Researcher: The target is a transcription factor zinc-finger domain-containing protein from Gammaproteobacteria: MSCPLCGNTNALEDLSFGGGLRIYCEPCGGFYRISTTLNALADGKAYDTERTRARLKKKRETDKLEDQEPALGAEDKDLLVEPN

The starting antibody Fv, numbered sequentially along each chain, is: VH: EVQLLESGGGLVQPGGSLRLSCAASGFTLSDYVMSWVRQAPGKGLEWVSSIDDELGNTYYADSVKGRFTISRDNSKNTLYLQMNSLRAEDTAVYYCARHGGRGGYTGSAMRVWGQGTTVTVSS VL: QAVLTQPASLSASPGASASLTCTLRSGISVSSSFIYWYQQKPGSPPQYLLRYFPDSYKQQGSGVPSRFSGSKDASANAGILLISGLQSEDEADYYCMIHGINSIVFGGGTKLTVL

The predicted pose of the binder on its target:
């Protein structure tokens, strides 16, 4: 599948996941999640790839959880831009 | 040291009610997705209910919807399971578990488990 | 049709390998599912072993020996827990798990006997 953040065609999606999107994309640093709410807000838009990758990296560095799969939620809607 | 300690199990008649507690120590309970998992005698594991970390959204197995309520008291760092309208098939050991992943949904590994508390529903 | 199907029992000799299968119901693809594995010894709570998703990704639980590994058999629509170099302490019940939309589902479990 294509990574919703960067367009990498070798990305993988966990289709059994029910709480939004769970995606593996190596250029974006590995596993990450997108909430159902943010995914709905992203309809017809694009993510700013470099700002989003930087935010994911920061979340991984500060995450206290054992399963470091950083999540993007509605609070991250500032990462959405108009597609070119 | 991270620990989970369940309590409140016992013998109850069909149609009765019981509240289970899971006291958490060594971490802040509301920072984690928490679950109840049960195991009937000689049977496998069955997920019962979860509560997510920040928003406190709750999720239930179909077999317990409308009868069981998961909740937490952050001031006591304690997770609860209120069980109403109990049936013989609810007889099980009930485990409290902490997930290793973020909430908003039920999925991730259950990395820390309590020792369980036994509920017996019998006439 | 159960969502996850595991054989009820499996036996293997010390030092050998055991392959424990977890077959997903039609309509759920093993190629797009995280499969989680738990071990439970008598009188004890379950313990997280590992999760497996794409062939290049595996995450071991804390303190879990490397002789435990995961894989998938796409043609059988099954996840596999491989235990190599079997030891007597590996005798236990093994459960697979997946999550679905707002839910968690366990397999029925496999009792592994080390003879």
């Amino acid at each position: 599948m294509s990574c919703p953040l960067c367009g990498n065609t070798n990305a993988l999606e966990d289709l059994s996941f029910g709480g939004g999107l769970r995606i593996y994309c190596e250029p974006c640093g590995g596993f990450y999640r997108i909430s159902t709410t943010l995914n709905a807000l992203a309809d017809g838009k694009a993510y700013d790839t470099e700002r989003t990758r930087a935010r994911l990296k920061k979340k991984r560095e500060t995450d206290k959880l054992e399963d470091q799969e950083p999540a993007l939620g509605a609070e991250d809607k500032d990462l959405l831009v108009e597609p070119n | 040291e991270v620990q989970l300690l369940e309590s409140g199990g016992g013998l109850v008649q069909p149609g009765g009610s019981l509240r289970l507690s899971c006291a958490a120590s060594g971490f802040t309970l509301s920072d984690y997705v928490m679950s109840w998992v049960r195991q009937a005698p000689g049977k496998g594991l069955e997920w019962v209910s979860s509560i997510d970390d920040e928003l406190g959204n709750t999720y239930y197995a179909d077999s317990v919807k409308g009868r069981f309520t998961i909740s937490r008291d952050n001031s006591k760092n304690t997770l609860y399971l209120q069980m109403n309208s109990l049936r013989a098939e609810d007889t099980a050991v009930y485990y409290c578990a902490r997930h290793g992943g973020r909430g908003g949904y039920t999925g991730s590994a259950m990395r820390v488990w309590g020792q369980g508390t036994t509920v017996t529903v019998s006439s | 049709q159960a969502v996850l199907t595991q054989p009820a029992s499996l036996s293997a000799s010390p030092g050998a390998s055991a392959s424990l299968t977890c077959t997903l119901r039609s309509g759920i693809s093993v190629s797009s599912s995280f499969i989680y594995w738990y071990q439970q010894k008598p009188g004890s709570p379950p313990q997280y072993l590992l999760r497996y998703f794409p062939d290049s990704y595996k995450q071991q639980g804390s303190g879990v020996p490397s002789r435990f590994s995961g894989s998938k058999d796409a043609s059988a629509n099954a996840g596999i827990l491989l235990i190599s170099g079997l030891q007597s302490e590996d005798e236990a019940d093994y459960y697979c798990m997946i999550h679905g939309i707002n839910s968690i589902v366990f397999g029925g479990g496999t009792k592994l006997t080390v003879l």

Modeller: Every structure and change in binding here is a prediction, not a measurement.

Researcher: Take light p.Ser32Thr/p.Tyr57Phe/p.Asn102Phe. Ser32 in CDR-L1 pairs its backbone with target Leu15 and Ser16, Tyr57 in CDR-L2 rests on target Phe31, and Asn102 in CDR-L3 has no steady contact. Might this variant bind more poorly?

Modeller: Yes, poorer binding is expected. No reliable pose emerges to show why, and the starting design remains the baseline.

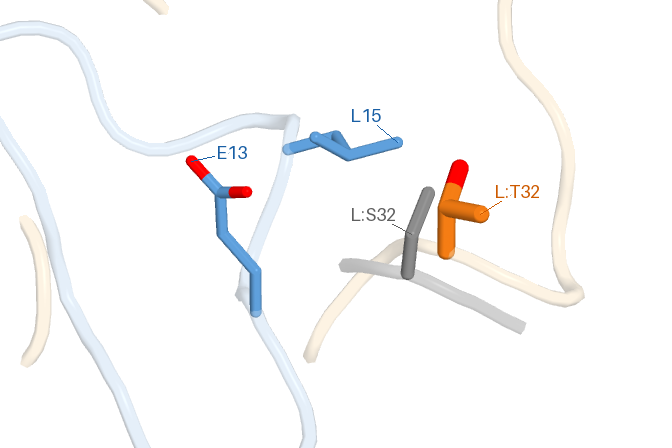
Light p.Ser32Thr near target Glu13 and Leu15, with the old side chain gray, the new one orange and the target's residues blue. The close-ups each come from a single predicted structure, whose polar contacts are dashed; only those that persist from model to model count as bonds in the text.

Researcher: In CDR-L2, light Phe53 lies against target Leu12, Asp14 and Phe31, and light Pro54 against Leu12. Could light p.Phe53Ser/p.Pro54Ser cost the binder some grip?

Modeller: Yes, the predicted grip loosens. The pose is uncertain, but small polar serines probably cannot cover that hydrophobic patch as the rings do.

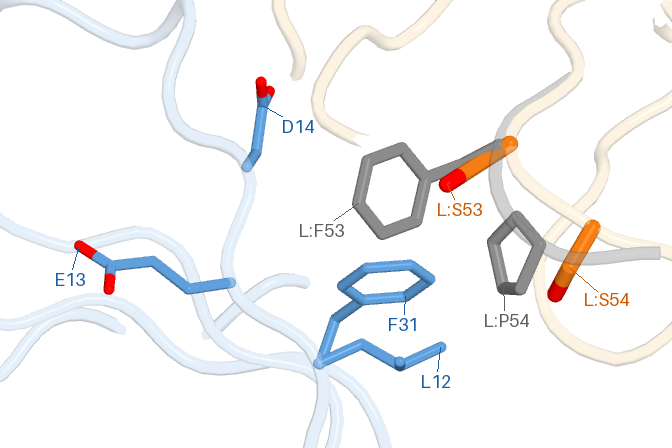
Light p.Phe53Ser/p.Pro54Ser laid onto the earlier pose, beside target Leu12, Asp14 and Phe31.

Researcher: Is binding gained or reduced with heavy p.Gly104Ser/light p.Tyr36His/light p.Arg51Trp? Gly104 in CDR-H3 has no stable contact, Tyr36 in CDR-L1 hydrogen-bonds to target Arg22, and framework Arg51, near that same arginine, touches target Asp67 and salt-bridges Glu69.

Modeller: Reduced, in the prediction, with no dependable pose. Losing a salt bridge and tyrosine's reach may outweigh any relief of repulsion between the arginines.

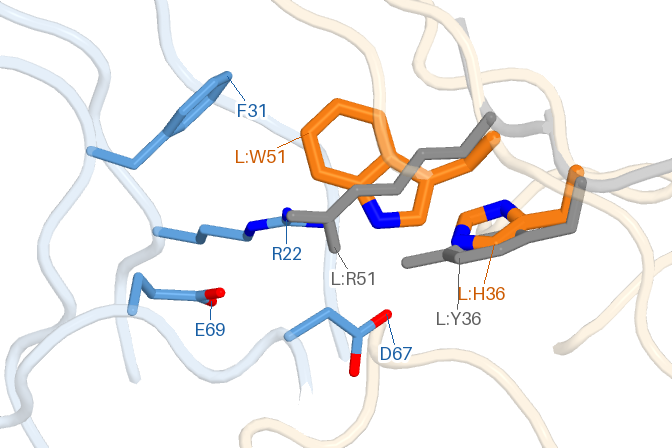
Light p.Tyr36His/p.Arg51Trp with target Arg22, Asp67 and Glu69.

Researcher: In CDR-H3, heavy Arg102 salt-bridges target Asp63 and touches Leu65, while heavy Ser108 grazes target Arg33 and Asp67. Light Tyr57 meets target Phe31. Is heavy p.Arg102Gln/heavy p.Ser108His/light p.Tyr57Met a stronger binder than the baseline?

Modeller: No, it is predicted to be weaker. Its placement is unclear, though glutamine's lack of charge and methionine's lack of a ring are both plausible costs.

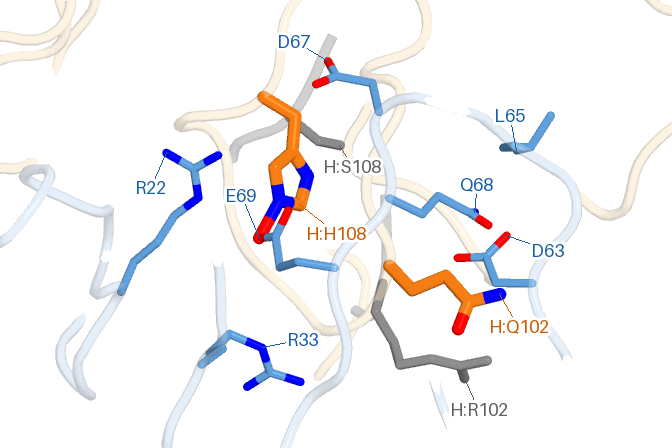
Heavy p.Arg102Gln/p.Ser108His with target Arg33, Asp63, Leu65 and Asp67.

Researcher: Light Ser32 holds the backbone of target Leu15 and Ser16, and light Ser33 only brushes target Asp14 and Ser16. Might light p.Ser32Asn/p.Ser33His be expected to bind more poorly?

Modeller: No; it is expected to bind better, and becomes the baseline. Asn32 keeps the pairing with target Leu15, loses that with Ser16 and hydrogen-bonds to the Glu13 backbone. His33 lies against target Leu15 and Ser16, hydrogen-bonding to the latter. The longer polar side chains seem to engage this loop more fully, although heavy Arg98 loses its salt bridge to target Glu66.

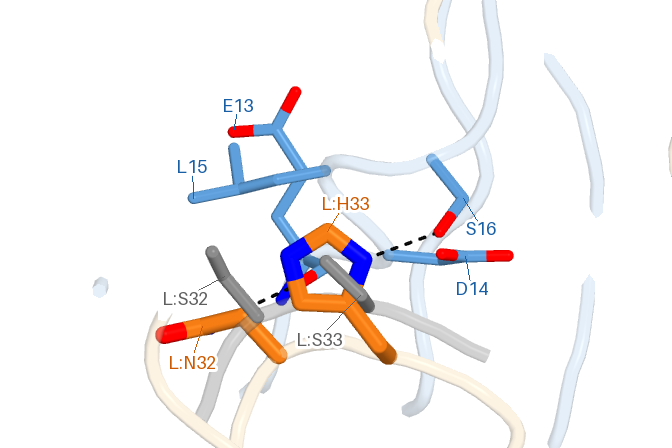
Light p.Ser32Asn/p.Ser33His along target Glu13 to Ser16.

Researcher: Could light p.Phe53Arg/p.Tyr57Gly cost some grip? Both rings contact target Phe31, and Phe53 also covers target Leu12 and Asp14.

Modeller: Yes, the computed grip loosens sharply, leaving no trustworthy pose. Arginine could in principle pair with target Asp14, but stripping both aromatics from a largely hydrophobic surface probably costs much more.

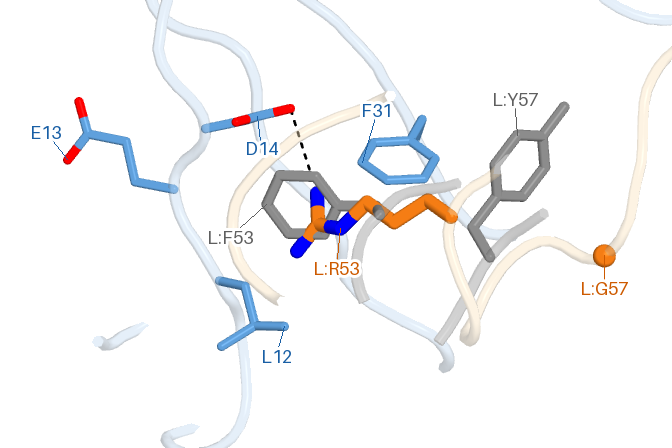
Light p.Phe53Arg/p.Tyr57Gly with target Leu12, Asp14 and Phe31.

Researcher: Is binding gained or reduced with heavy p.Thr106Ser/heavy p.Ser108Thr/light p.Ser31Gly? Ser108 now rests on target Asp67; Thr106 in CDR-H3 and Ser31 in CDR-L1 have no lasting contacts.

Modeller: Gained, by prediction, so all three carry forward. Ser106 settles against target Ser16 and Phe17, Thr108 stays on Asp67, and Gly31 remains unengaged. A backbone hydrogen bond forms from heavy Gly103 to target Gln68, while one from heavy Gly107 to target Arg22 goes. Dropping a methyl at heavy 106 may allow a closer fit, but that mutation is not isolated.

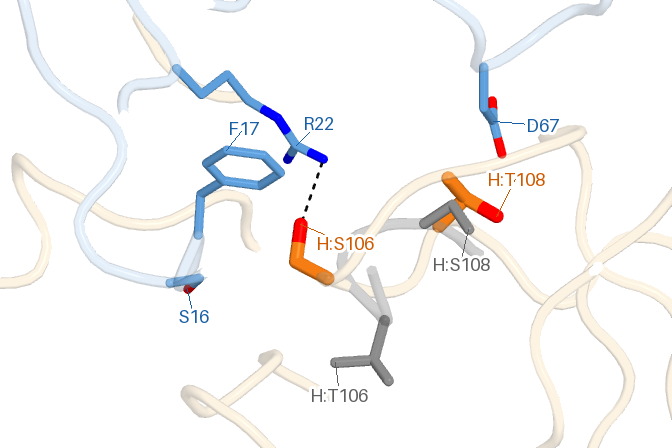
Heavy p.Thr106Ser/p.Ser108Thr with target Ser16, Phe17 and Asp67.

Researcher: Heavy Arg102 engages target Asp63, Leu65 and Gln68, heavy Gly103 bonds to that glutamine, and heavy Tyr105 currently has no steady partner. Is heavy p.Arg102Thr/p.Gly103Glu/p.Tyr105Trp stronger than the baseline?

Modeller: No, weaker as modelled. Glu103 gains contacts, including a salt bridge to target Arg22, but sits near the like-charged target Glu69. Thr102 merely skims target Gln68, Trp105 finds no partner, and heavy Gly100 loses its backbone pairing with target Asp67. The new contacts apparently do not repay those lost.

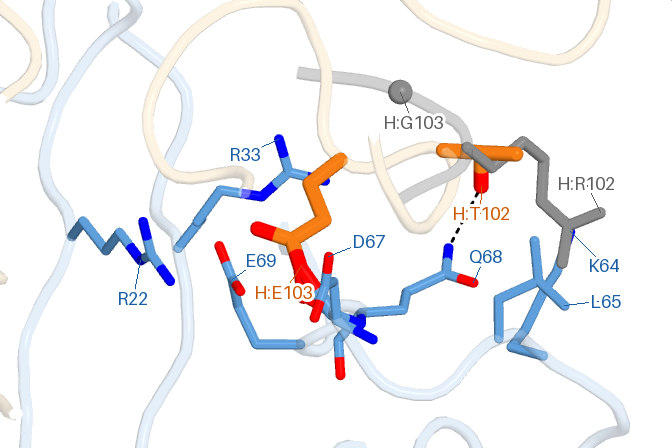
Heavy p.Arg102Thr/p.Gly103Glu with target Arg22, Leu65, Gln68 and Glu69.

Researcher: Might heavy p.Thr108Lys/light p.Phe53Trp/light p.Tyr57Trp bind more poorly? Thr108 touches target Asp67, and the two rings cover the patch around target Phe31.

Modeller: Yes, far poorer binding is expected. Without a credible pose I can only infer crowding: lysine near an acid and tryptophans on a hydrophobic patch sound compatible, but all three are larger.

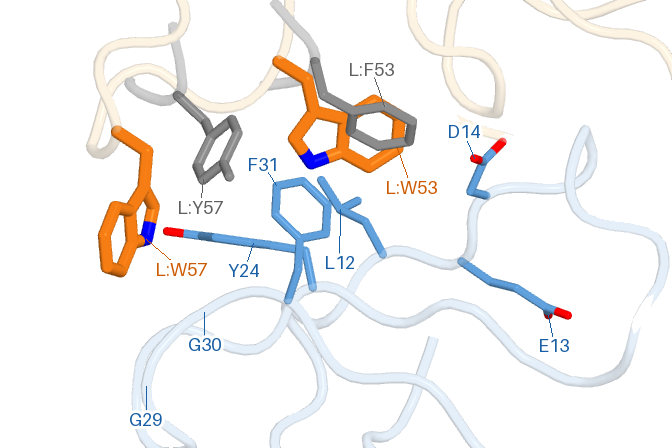
Light p.Phe53Trp/p.Tyr57Trp with target Leu12, Tyr24 and Phe31.

Researcher: Could heavy p.Tyr105Ser/light p.Asn32Gln/light p.Phe34Met cost some grip? Tyr105 is unengaged, Asn32 bonds to the backbone of target Glu13 and Leu15, and Phe34 in CDR-L1 leans on target Phe31.

Modeller: Yes, the modelled grip loosens. Ser105 stays free and Met34 keeps target Phe31, but Gln32 holds only target Leu15, perhaps being too long for the Glu13 bond. Heavy Gly103 also lets go of target Gln68.

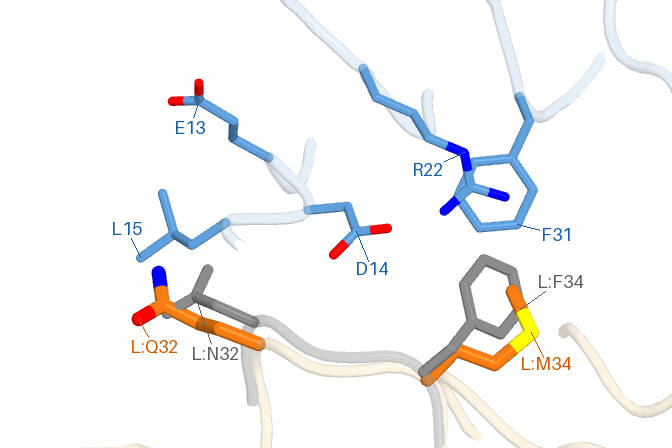
Light p.Asn32Gln/p.Phe34Met with target Glu13, Leu15 and Phe31.

Researcher: Heavy p.Tyr105Ser/light p.His33Asn/light p.Phe34Met repeats two of those mutations and replaces the histidine lying on target Leu15 and Ser16. Is binding gained or reduced?

Modeller: Reduced, the prediction says. Ser105 and Met34 behave as before, and the heavy Gly103 bond again disappears. Asn33 hardly reaches target Leu15 and loses the Ser16 hydrogen bond, suggesting that histidine's ring supplies useful reach and surface.

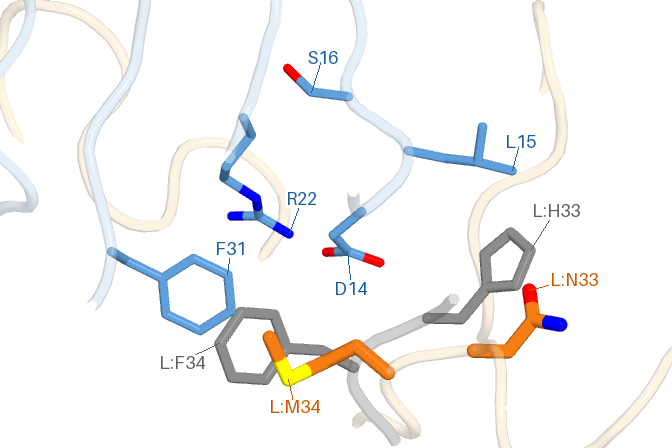
Light p.His33Asn/p.Phe34Met with target Leu15, Ser16 and Phe31.

Researcher: Is heavy p.Gly101Pro/p.Ser106Asp/p.Gly107Tyr a stronger binder than the baseline? Gly101 grazes target Leu65, Asp67 and Gln68, Ser106 sits against target Ser16 and Phe17, and Gly107 brushes target Arg22.

Modeller: No, it is computed to be far weaker, with no settled pose. CDR-H3 may need backbone angles that glycine allows, and a charge beside target Phe17 may also be costly.

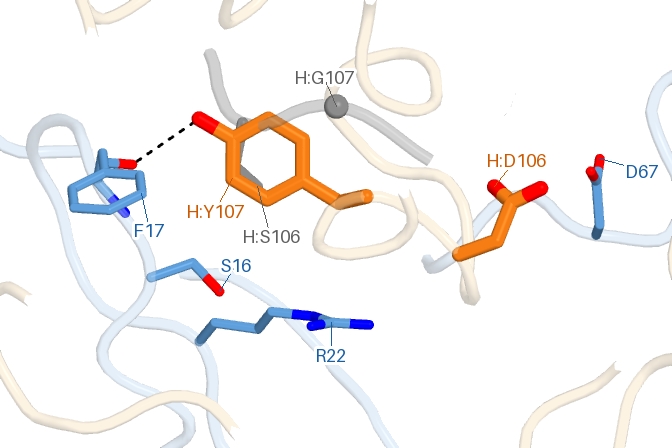
Heavy p.Ser106Asp/p.Gly107Tyr with target Ser16, Phe17 and Arg22.

Researcher: Might heavy p.Arg102Ile/heavy p.Tyr105Ser/light p.Gly100Ser bind more poorly? Arg102 holds target Asp63, Leu65 and Gln68, Tyr105 is free, and Gly100 in CDR-L3 just reaches target Ser16.

Modeller: Yes, much poorer binding is expected, and the new contacts cannot be assigned. Every variant replacing heavy Arg102 has fared worse, which points to its salt bridge, though other mutations always accompany the loss.

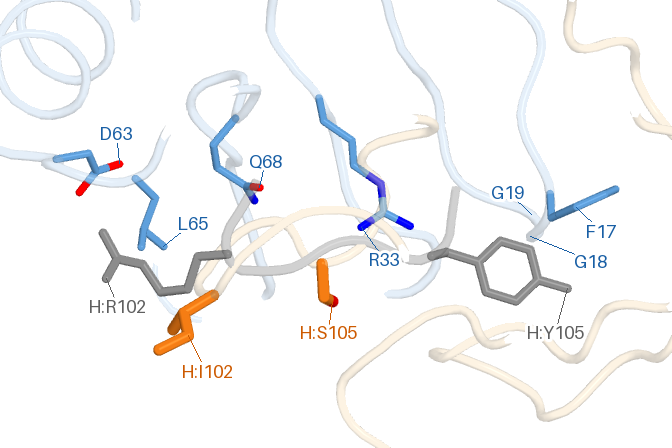
Heavy p.Arg102Ile/p.Tyr105Ser with target Phe17, Asp63, Leu65 and Gln68.

Researcher: Could heavy p.Leu55Arg/heavy p.Tyr105Ser/light p.Phe34Met cost some grip? Leu55 in CDR-H2, like Tyr105, has no steady contact, while Phe34 touches target Phe31.

Modeller: No, the predicted grip tightens, making this the baseline. Arg55 and Ser105 are unengaged, and Met34 stays on target Phe31. Light Phe53 and Ser56 pick up target Tyr24, and heavy Arg111 salt-bridges target Glu66. The earlier setbacks with this serine and methionine may therefore reflect the mutations at light 32 and 33. Arg55 could also help by attracting an acidic target from a distance.

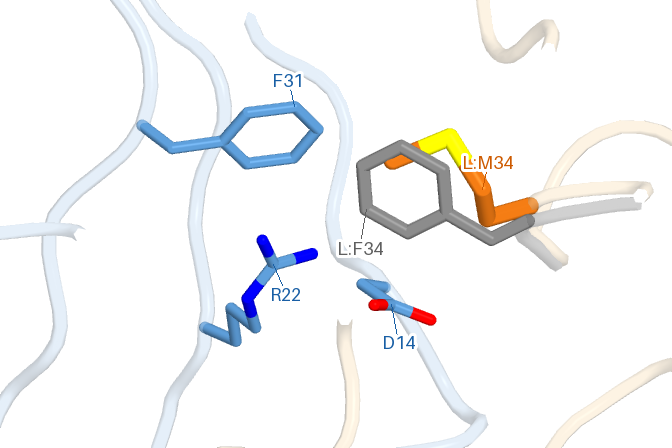
Light p.Phe34Met with target Asp14, Arg22 and Phe31.

Researcher: Is binding gained or reduced with heavy p.Gly101Leu/heavy p.Ser106Lys/light p.Asn32Ile? Gly101 skims the loop around target Asp67, Ser106 bonds to the target Ser16 backbone and touches Phe17, and Asn32 holds target Glu13 and Leu15.

Modeller: Greatly reduced, as predicted, and the pose is unresolved. Leucine and lysine may overfill tight spaces, and isoleucine's side chain cannot hydrogen-bond.

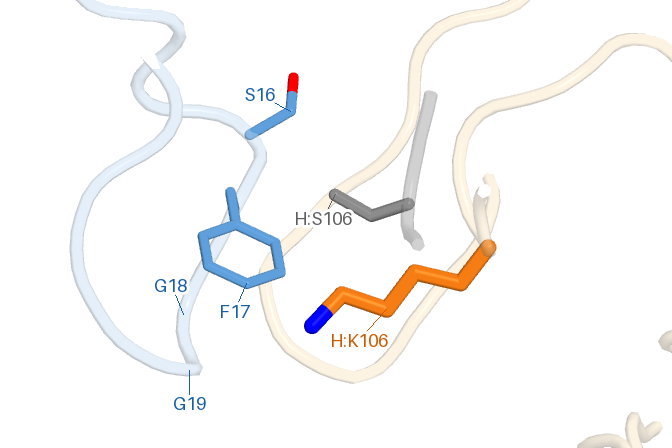
Heavy p.Ser106Lys laid onto the earlier pose, beside target Ser16 to Gly19.

Researcher: Is heavy p.Ser106Thr/heavy p.Thr108Ser/light p.Ile101Leu stronger than the baseline? Ser106 contacts target Ser16 and Phe17, Thr108 target Asp67, and Ile101 in CDR-L3 target Gly18.

Modeller: No, far weaker in the prediction, conservative as the mutations look. Ser108 keeps target Asp67, but Thr106 only grazes target Ser16, and Leu101 scarcely meets target Gly18. Exact shape seems to matter against this loop.

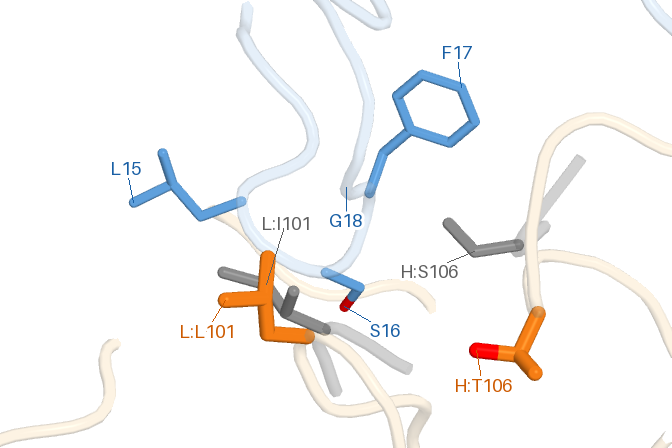
Heavy p.Ser106Thr/light p.Ile101Leu with target Ser16, Phe17 and Gly18.

Researcher: Might heavy p.Ser106Val/light p.Ser56Arg bind more poorly? Ser106 has those same partners, and Ser56 in CDR-L2 nestles against target Tyr24 and hydrogen-bonds to it.

Modeller: Yes, far poorer binding is expected. Val106 has no stable contact, Arg56 only brushes target Tyr24, and heavy Arg102 loses its bonds to target Asp63 and Gln68. Both sites probably suit a small hydroxyl-bearing side chain.

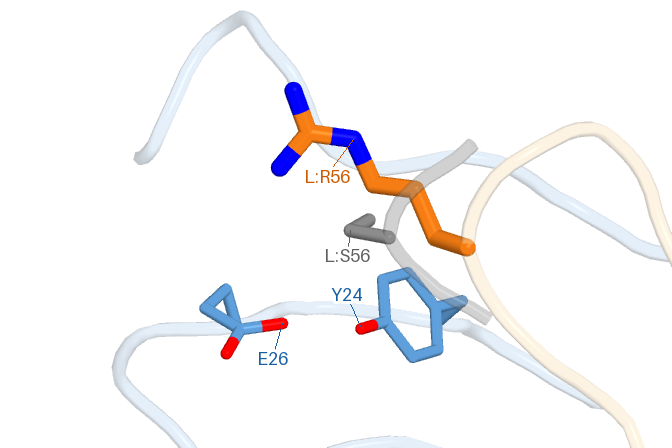
Light p.Ser56Arg with target Tyr24 and Glu26.

Researcher: Could heavy p.Leu29Phe/light p.Ile104Val cost some grip? Neither Leu29 in CDR-H1 nor Ile104 in CDR-L3 steadily touches the target.

Modeller: No, the computed grip tightens, and both are kept. Neither new residue engages the target, though heavy Arg98 regains its salt bridge to target Glu66. Altered loop support is possible, but the contacts do not establish a cause.

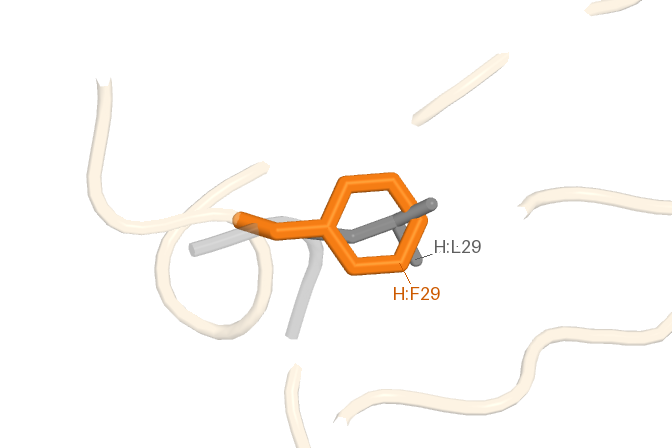
Heavy p.Leu29Phe, with no target residue close enough to draw.

Researcher: Which design is best overall?

Modeller: That last variant is predicted to bind far better than the start, with moderate confidence in its interface: VH: EVQLLESGGGLVQPGGSLRLSCAASGFTFSDYVMSWVRQAPGKGLEWVSSIDDERGNTYYADSVKGRFTISRDNSKNTLYLQMNSLRAEDTAVYYCARHGGRGGSSGTAMRVWGQGTTVTVSS VL: QAVLTQPASLSASPGASASLTCTLRSGISVGNHMIYWYQQKPGSPPQYLLRYFPDSYKQQGSGVPSRFSGSKDASANAGILLISGLQSEDEADYYCMIHGINSVVFGGGTKLTVL

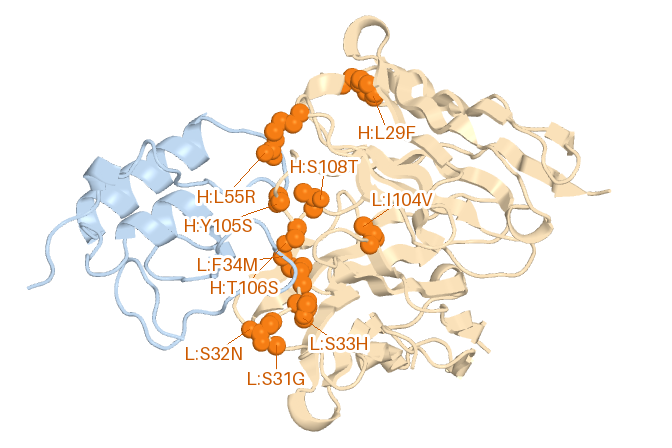
The final complex, with the target pale blue, the binder pale orange and side chains that differ from the start as orange spheres.

Researcher: What does this target want from a binder?

Modeller: Since the mutations come in groups, single-position preferences are inferences. Along the target's acidic loop from Asp63 to Gln68, the predictions favor arginines at heavy 98, 102 and 111 and light 51, with backbone pairing from heavy Gly100 and a compact threonine at heavy 108.

Along target Glu13 to Gly18, they favor closely fitted polar residues, namely light Asn32, light His33 and heavy Ser106, with light Ile101 for packing. On target Leu12, Tyr24 and Phe31, they favor the rings of light Phe53, Pro54 and Tyr57, a hydrophobic residue at light 34 and a small hydrogen-bonding serine at light 56.

They argue against removing the charge at heavy 102, shrinking or enlarging the CDR-L2 aromatics, replacing CDR-H3 glycines, or putting anything larger than serine at heavy 106.